Researcher: Which part of the target does the binder cover? The target is an MmcQ/YjbR family DNA-binding protein from Algimonas, possibly one domain of it, and the binder is a 67-residue minibinder.

Target: MSVNTTTSDAHVHTVAIALTSAFMTEQWMGSHVYKVGDAERFKMFAILSPGQSKLTLKTASPDIADLLIQAGVAERNAHLPRGGWVALKLDLLSPDDVSERLTASHALVAATLPKVIQKKFGLD

Starting binder: MLTDREARRLARRAERRLARRGVTIPRAYLEDAADIFEQGPRYTEEQAARLILKLYPDLAEQERRAQ

Backbone model:
Amino acid sequence: MSVNTTTSDAHVHTVAIALTSAFMTEQWMGSHVYKVGDAERFKMFAILSPGQSKLTLKTASPDIADLLIQAGVAERNAHLPRGGWVALKLDLLSPDDVSERLTASHALVAATLPKVIQKKFGLD
Amino acid sequence: MLTDREARRLARRAERRLARRGVTIPRAYLEDAADIFEQGPRYTEEQAARLILKLYPDLAEQERRAQ
């Protein structure tokens, strides 16, 4: 059980940028937005709110998102109310749990890119 | 939920609306917006334009100077 474990913004950054064809832009009033693809065609897979201990990412389904929210480890992001997106509470989640969620979000989002793009970047 | 194609169409329509208000939108901002429109609530064209201005203060400044 993860007791007394939290996840830092630095851990999030390190894991997220190591994922295949991932990069970060700072936008939306200082948010760190993690994207898969390249500068010309991309999709966001995670949004880190620096200093707020919150990480928005995609889960496999709205049902999974709801379970995480009911468990108290996540909340809804008002701009992304569909598609299984949640804002994880980094103070309540271990680095391993967050790494798994980042990896899953990256894969889920990459699969929605055009197939030509997926093949170009080795995401298929 | 919008398809990728529908979300990109909404972004282009919002872009045209903002262009009439003197706002020029970088392509990367439109890609971000389309991504949000795909996953977010269903927006009207005017709501989509307002969200873009809210997300990007430099564009809101452009609109203010054009008025």
């Amino acid at each position: 059980m993860s007791v007394n474990t939290t996840t830092s913004d630095a851990h999030v950054h390190t894991v997220a940028i190591a994922l295949t064809s991932a990069f970060m832009t700072e936008q939306w009033m200082g948010s760190h937005v993690y994207k898969v693809g390249d500068a010309e065609r991309f999709k966001m897979f995670a949004i880190l709110s620096p200093g707020q201990s919150k990480l928005t990412l995609k889960t496999a389904s709205p049902d999974i998102a709801d379970l995480l929210i009911q468990a108290g480890v996540a909340e809804r992001n008002a701009h992304l109310p569909r598609g299984g997106w949640v804002a994880l509470k980094l103070d309540l989640l271990s680095p391993d749990d967050v790494s798994e969620r980042l990896t899953a979000s990256h894969a889920l989002v990459a699969a929605t890119l055009p197939k030509v793009i997926q093949k170009k970047f080795g995401l298929d | 939920m919008l398809t990728d194609r529908e979300a990109r169409r909404l972004a282009r329509r919002a872009e045209r609306r903002l262009a009439r208000r003197g706002v020029t939108i970088p392509r990367a901002y439109l890609e971000d917006a389309a991504d949000i429109f795909e996953q977010g609530p269903r927006y009207t064209e005017e709501q989509a334009a307002r969200l873009i201005l809210k997300l990007y203060p430099d564009l809101a400044e452009q609109e203010r100077r054009a008025q």

Modeller: It covers a patch made mostly of strands and loops. The target's Trp28, Phe42, Met44 and Trp85 offer aromatic and greasy surface, while its Lys35, Arg41, Lys43 and Lys58 make the patch strongly positive. Helix 2 of the binder crosses much of it. There, Asp32 pairs with the target's Lys35, hydrogen-bonds to Gln27 and touches Trp28 and Phe42. Asp35 hydrogen-bonds to the backbone of Met44 and lies against Lys43 and Met44. Glu31 meets Phe42, Ile36 meets Trp28, Glu38 pairs with Lys43, and Gln39 contacts Leu80 and Trp85, with a hydrogen bond to the latter. In helix 1, Asp4 forms salt bridges with Arg41 and Lys43, while Arg8 lies along Arg41 despite their like charges. Binder residues Leu55 and Tyr56 both contact Trp28, Tyr56 also by a hydrogen bond, and the binder's Pro41 rests on the target's Pro81.

Both the structures and the outcomes are a model's predictions, and no experiment has tested them. Each variant is compared with the current lead, and replaces it only if predicted to be better.

Researcher: Begin with helix 3 of the binder. What does leucine 55 to serine do?

Modeller: This variant is predicted to bind more weakly, so the starting design remains the current lead. Leu55 lies against the target's Trp28. The model gives no dependable placement for Ser55, but a small polar side chain probably offers that aromatic surface less than leucine does.

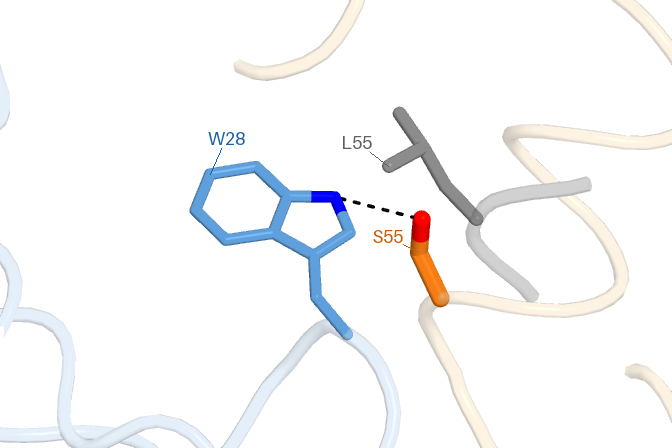
Leucine 55 to serine beside the target's Trp28, with the old side chain in gray, the new one in orange and the target in blue. Each close-up shows one of several predicted models, with close polar atoms joined by dashes; the text goes by what most predictions agree on, which may be fewer bonds.

Researcher: And aspartate 32 to glycine, in helix 2?

Modeller: Weaker predicted binding again, and the lead is unchanged. Asp32 pairs with the target's Lys35, hydrogen-bonds to Gln27 and touches Trp28 and Phe42. Glycine has no side chain to do any of this, and losing the negative charge beside Lys35 is a likely cost. The variant's own contacts can't be read with confidence.

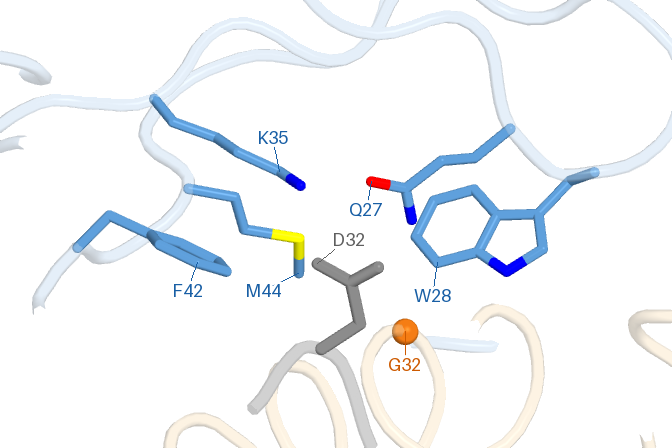
Aspartate 32 to glycine, with the target's Gln27, Trp28, Lys35, Phe42 and Met44.

Researcher: What about proline 57 to isoleucine, in helix 4?

Modeller: The variant is predicted to bind more weakly and is not kept. Pro57 has no steady contact with the target, and the model is unsure where Ile57 sits, so the contacts don't explain this result.

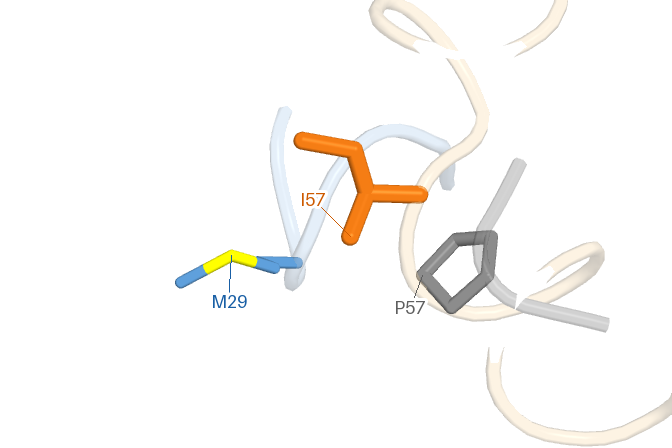
Proline 57 to isoleucine, with the target's Met29.

Researcher: In helix 1, how does arginine 8 to isoleucine fare?

Modeller: It is predicted to bind more weakly than the current lead, which stands. Arg8 lies along the target's Arg41, with two positive charges close together. Removing one of them brings no predicted gain. Isoleucine is shorter, so it may give up some of that packing, though its modelled position is uncertain.

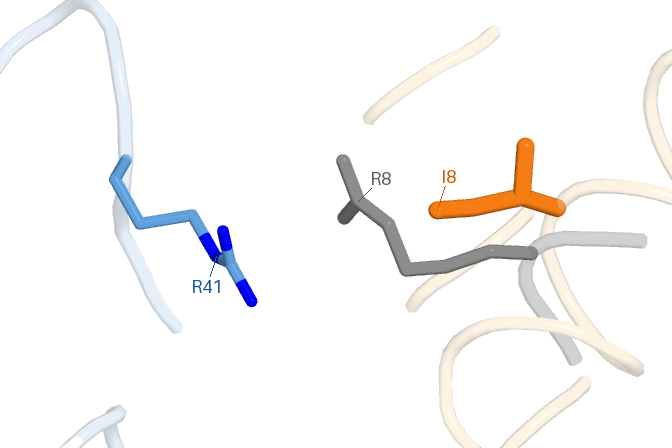
Arginine 8 to isoleucine beside the target's Arg41.

Researcher: Next is tyrosine 56 to serine, in the loop after helix 3.

Modeller: Predicted binding is weaker, and the mutation is dropped. Tyr56 both packs against the target's Trp28 and hydrogen-bonds to it. Serine lacks the aromatic ring, which is probably part of the loss. No reliable contacts are available for Ser56.

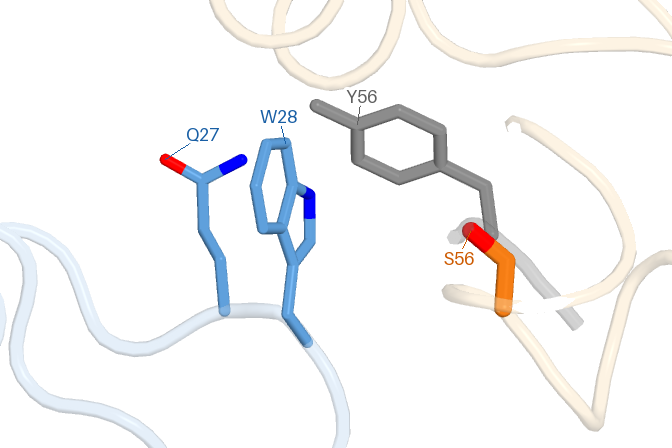
Tyrosine 56 to serine, with the target's Gln27 and Trp28.

Researcher: Back in helix 2, what happens with aspartate 35 to alanine?

Modeller: This variant, too, is predicted to bind more weakly, and the lead stays put. Asp35 hydrogen-bonds to the backbone of the target's Met44 and packs on Lys43 and Met44. Alanine's side chain can't form a hydrogen bond, which may account for the drop. Its contacts are not confidently modelled.

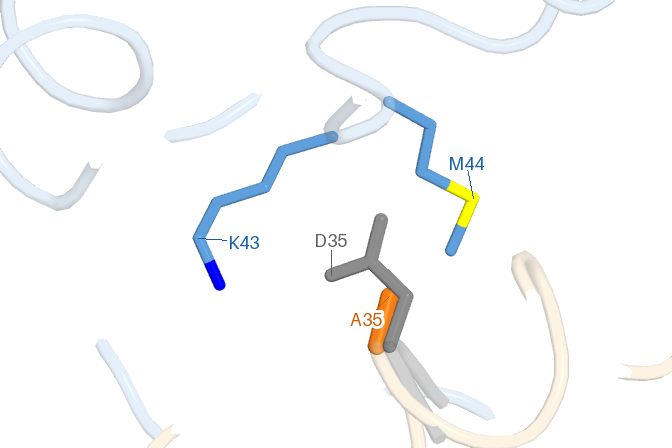
Aspartate 35 to alanine, with the target's Lys43 and Met44.

Researcher: Arginine 8 to glutamate reverses the charge facing the target's Arg41. Does that matter?

Modeller: The variant is predicted to bind more weakly, and the lead holds. Opposite charges would normally attract, yet no confident salt bridge appears, because Glu8 has no trustworthy placement. Glutamate is also shorter than arginine, so reduced packing on the target's Arg41 remains a possible reason.

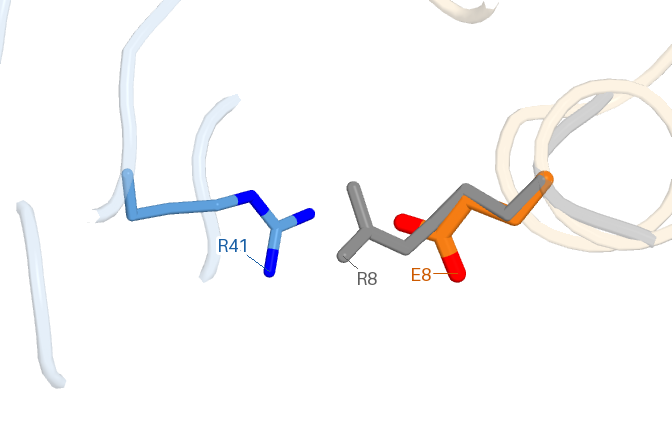
Arginine 8 to glutamate beside the target's Arg41, with the variant laid onto the earlier design's pose.

Researcher: Consider aspartate 32 to asparagine, a change of nearly equal size.

Modeller: It is predicted to bind more weakly, and the lead is unchanged. Asparagine is close to aspartate in size and still polar, but it is neutral. That points to the negative charge beside the target's Lys35 as something worth keeping, although Asn32's actual contacts are unclear.

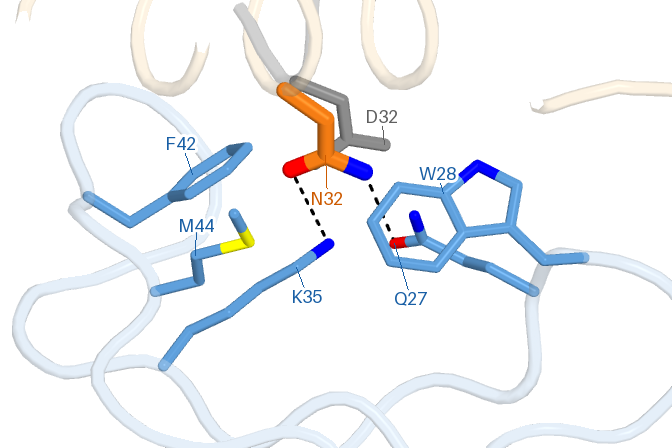
Aspartate 32 to asparagine, with the target's Gln27, Trp28, Lys35, Phe42 and Met44.

Researcher: And arginine 8 to alanine?

Modeller: Weaker predicted binding once more, with no change of lead. The small alanine probably can't replace arginine's packing on the target's Arg41, though the model doesn't settle its position. Isoleucine, glutamate and alanine differ in charge and polarity, but all are shorter than arginine.

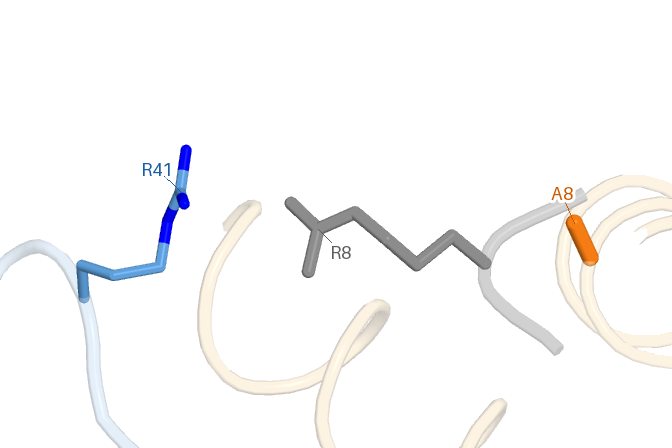
Arginine 8 to alanine beside the target's Arg41.

Researcher: Now aspartate 35 to asparagine, in helix 2.

Modeller: This variant is predicted to bind more tightly and becomes the current lead. Asp35 hydrogen-bonds to the backbone of the target's Met44. Asn35 keeps that bond, adds one to the backbone of Phe42, and still packs on Lys43 and Met44. A neutral, polar side chain of similar size appears to suit this stretch of strand.

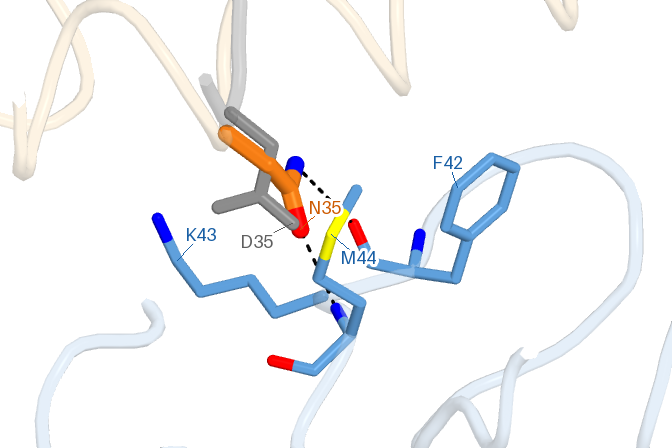
Aspartate 35 to asparagine, with the target's Phe42, Lys43 and Met44.

Researcher: With Asn35 in place, what does tyrosine 29 to lysine do, also in helix 2?

Modeller: It is predicted to bind more tightly, so Lys29 joins Asn35 in the current lead. Neither Tyr29 nor Lys29 has a steady contact with the target. Elsewhere, the binder's Ile36 gains packing on the target's Met44, while Leu55 loses its contact with Trp28. These mixed shifts don't clearly explain the gain.

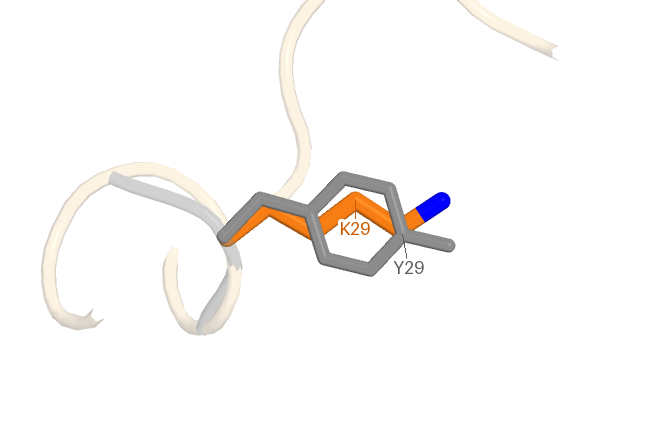
Tyrosine 29 to lysine, with no target residue close enough to be drawn.

Researcher: At the end of helix 2, how about glutamine 39 to leucine?

Modeller: The variant is predicted to bind more weakly, and Gln39 stays. In the lead, Gln39 hydrogen-bonds to the target's Lys58 and Trp85, packs on Leu80 and Trp85, and shares a backbone-to-backbone hydrogen bond with Arg82. Leu39 keeps the packing but loses all the hydrogen bonds, a likely cost of its nonpolar side chain, at least in part. Leu55 regains Trp28, but this doesn't rescue the prediction.

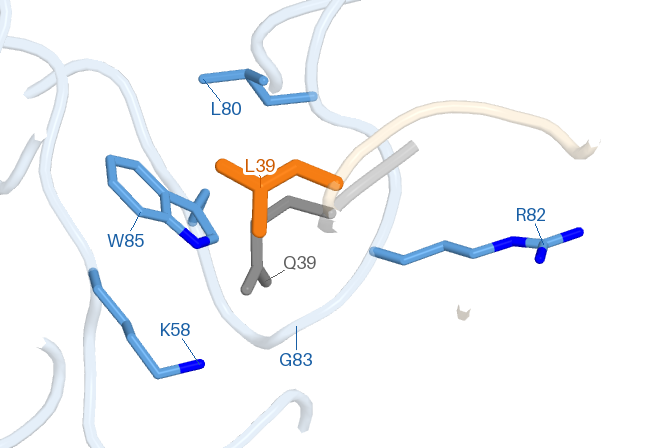
Glutamine 39 to leucine, with the target's Lys58, Leu80, Arg82, Gly83 and Trp85.

Researcher: What of glutamate 31 to arginine, in helix 2?

Modeller: It is predicted to bind much more weakly, and the lead remains. In the lead, Glu31 forms a salt bridge with the target's Arg41 and packs on Arg41 and Phe42. Arginine puts a positive charge where a negative one was, so repulsion from Arg41 is a plausible reason. Arg31's own contacts are not resolved confidently.

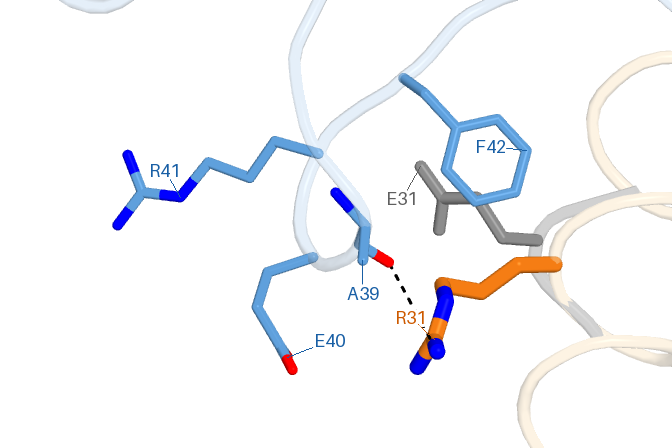
Glutamate 31 to arginine, with the target's Ala39, Glu40, Arg41 and Phe42.

Researcher: Aspartate 4 to glutamate, in helix 1, keeps the charge and lengthens the side chain. What follows?

Modeller: Predicted binding is weaker, and Asp4 is retained. Glu4 keeps both salt bridges, to the target's Arg41 and Lys43, and adds packing on Lys43. Leu55 also touches Trp28 again. On contacts alone this looks no worse, so they don't explain the result.

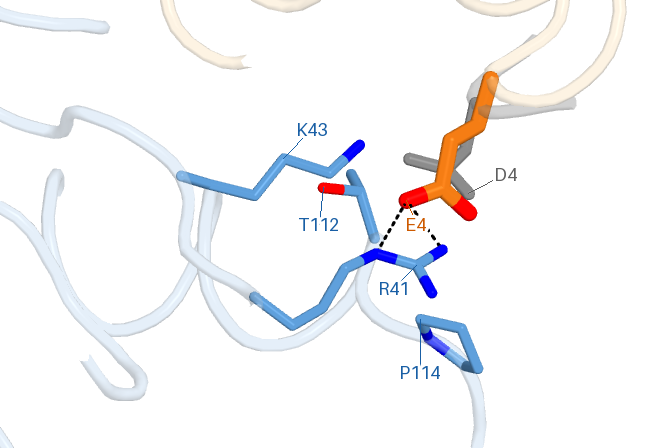
Aspartate 4 to glutamate, with the target's Arg41, Lys43, Thr112 and Pro114.

Researcher: Return to position 39. What about glutamine 39 to tyrosine?

Modeller: This variant is predicted to bind much more tightly and becomes the current lead, with Asn35 and Lys29 retained. Tyr39 gives up Gln39's side-chain hydrogen bonds to the target's Lys58 and Trp85. In return it packs across Lys58, Leu80, Arg82 and Trp85, and it keeps the backbone-to-backbone bond with Arg82. The large aromatic side chain probably suits this broad, partly greasy area.

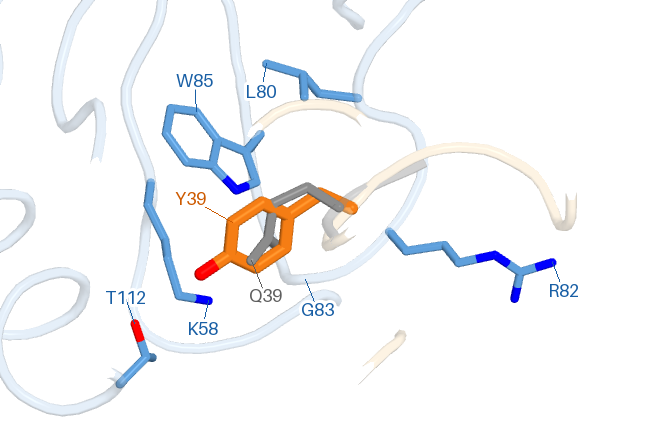
Glutamine 39 to tyrosine, with the target's Lys58, Leu80, Arg82, Gly83, Trp85 and Thr112.

Researcher: On that lead, what does aspartate 4 to alanine do?

Modeller: It is predicted to bind more weakly, and the lead keeps Asp4. The salt bridges to the target's Arg41 and Lys43 vanish, leaving Ala4 with only a marginal touch on Lys43. Loss of the negative charge is the likely reason. Other contacts shift both ways: Glu31 gains a hydrogen bond to the backbone of Phe42 and Tyr39 reaches Gly83, but Met1 loses Gly83 and Tyr39 loses Leu80.

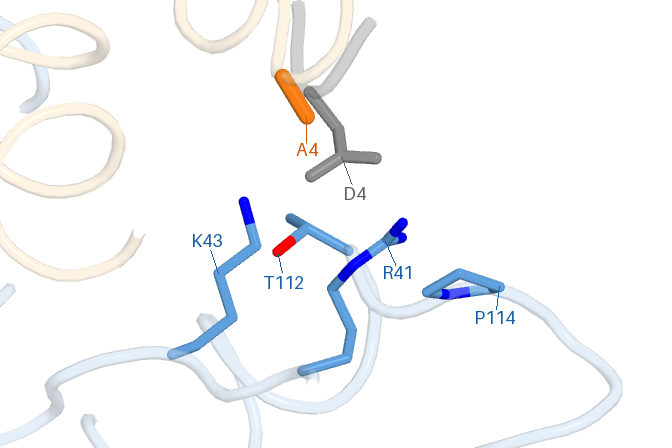
Aspartate 4 to alanine, with the target's Arg41, Lys43, Thr112 and Pro114.

Researcher: And glutamate 31 to histidine?

Modeller: The variant is predicted to bind much more weakly and is set aside. In this lead, Glu31 packs on the target's Arg41 and Phe42. His31 keeps Phe42 and hydrogen-bonds to the backbone of Glu40, but loses Arg41. Giving up a negative charge near that arginine may be costly. Asn35's bond to the backbone of Phe42 and Tyr39's packing on Leu80 also disappear.

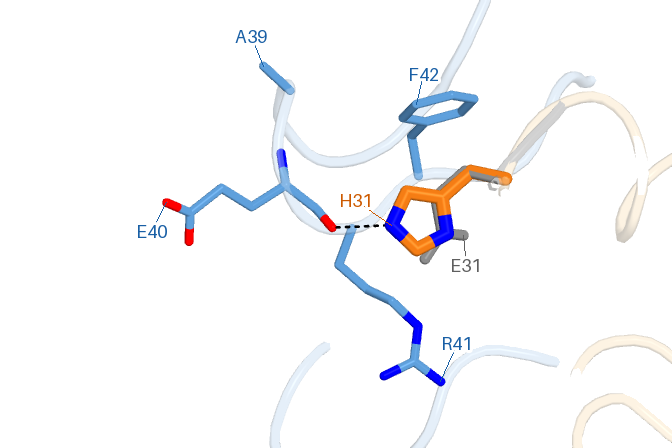
Glutamate 31 to histidine, with the target's Ala39, Glu40, Arg41 and Phe42.

Researcher: Does asparagine 35 to tyrosine change the picture in helix 2?

Modeller: It does: this variant is predicted to bind much more weakly, so Asn35 stays. Tyr35 still packs on the target's Lys43 and Met44, bonds to the backbone of Met44 and gains Trp85. It loses the bond to the backbone of Phe42, however, and the contacts of Asp4 and Arg8 with Arg41 go too. The bulky ring may be too large for this position.

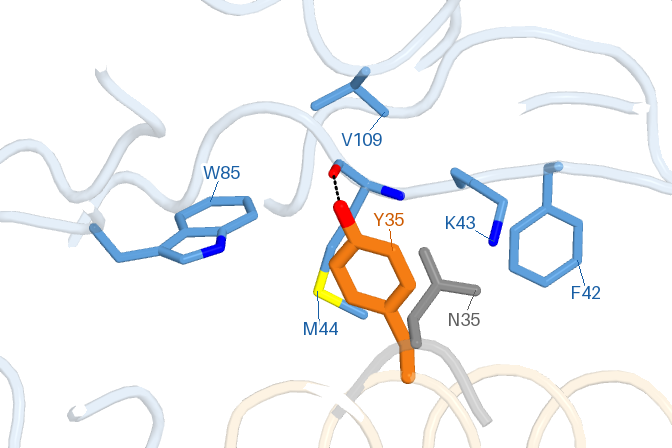
Asparagine 35 to tyrosine, with the target's Phe42, Lys43, Met44, Trp85 and Val109.

Researcher: What about isoleucine 36 to glutamate, in the same helix?

Modeller: It is predicted to bind more weakly, and the lead is unchanged. Ile36 packs on the target's Trp28 and Met44. Glu36 only grazes them, along with His79 and Leu80. A charged side chain is probably a poor match for that greasy surface. Contacts also drop out elsewhere: Met1 with Gly83, Asp32 with Trp28, and Tyr56's hydrogen bond to Trp28.

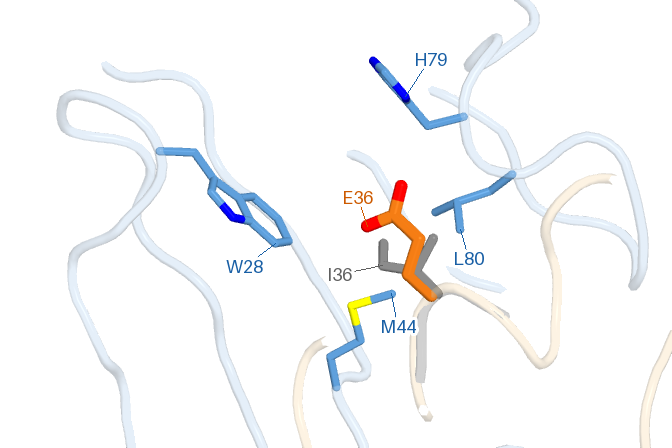
Isoleucine 36 to glutamate, with the target's Trp28, Met44, His79 and Leu80.

Researcher: Which design is best overall, and how does it differ from the start?

Modeller: The best is the lead carrying three mutations: aspartate 35 to asparagine, tyrosine 29 to lysine and glutamine 39 to tyrosine. It is predicted to bind much more tightly than the starting design, and its modelled interface is confident.

Final binder: MLTDREARRLARRAERRLARRGVTIPRAKLEDAANIFEYGPRYTEEQAARLILKLYPDLAEQERRAQ

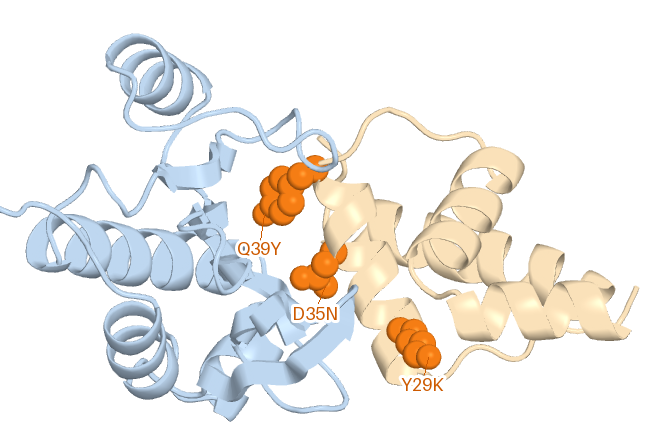
The whole final complex, with the target in pale blue, the binder in pale orange and the side chains that differ from the start as orange spheres.

Researcher: What, then, does this target want from a binder?

Modeller: The predictions favor negative charge facing the target's positive patch. They favor aspartate at binder position 4, near Arg41 and Lys43, and at position 32, near Lys35. They also favor glutamate at 31, near Arg41, where arginine and histidine both fare much worse. Charge isn't the whole story, since glutamate at position 4 keeps the salt bridges and still ranks lower.

Position 35 favors a compact side chain that can hydrogen-bond to the strand backbone at Phe42 and Met44. Asparagine does best there, ahead of aspartate, while alanine and tyrosine lose ground. Position 39 favors a broad aromatic side chain over Lys58, Leu80, Arg82 and Trp85; leucine's greasiness alone isn't enough.

Around Trp28, the predictions favor isoleucine at 36 and tyrosine at 56, and advise against a charge at the first or a small serine at the second. Leucine at 55 is also favored over serine, but its contact with Trp28 comes and goes between models, so that lesson is less firm. Arginine at 8 outperforms three shorter replacements despite sitting near Arg41. Lysine at 29 and proline at 57 are favored too, for reasons the contacts don't show.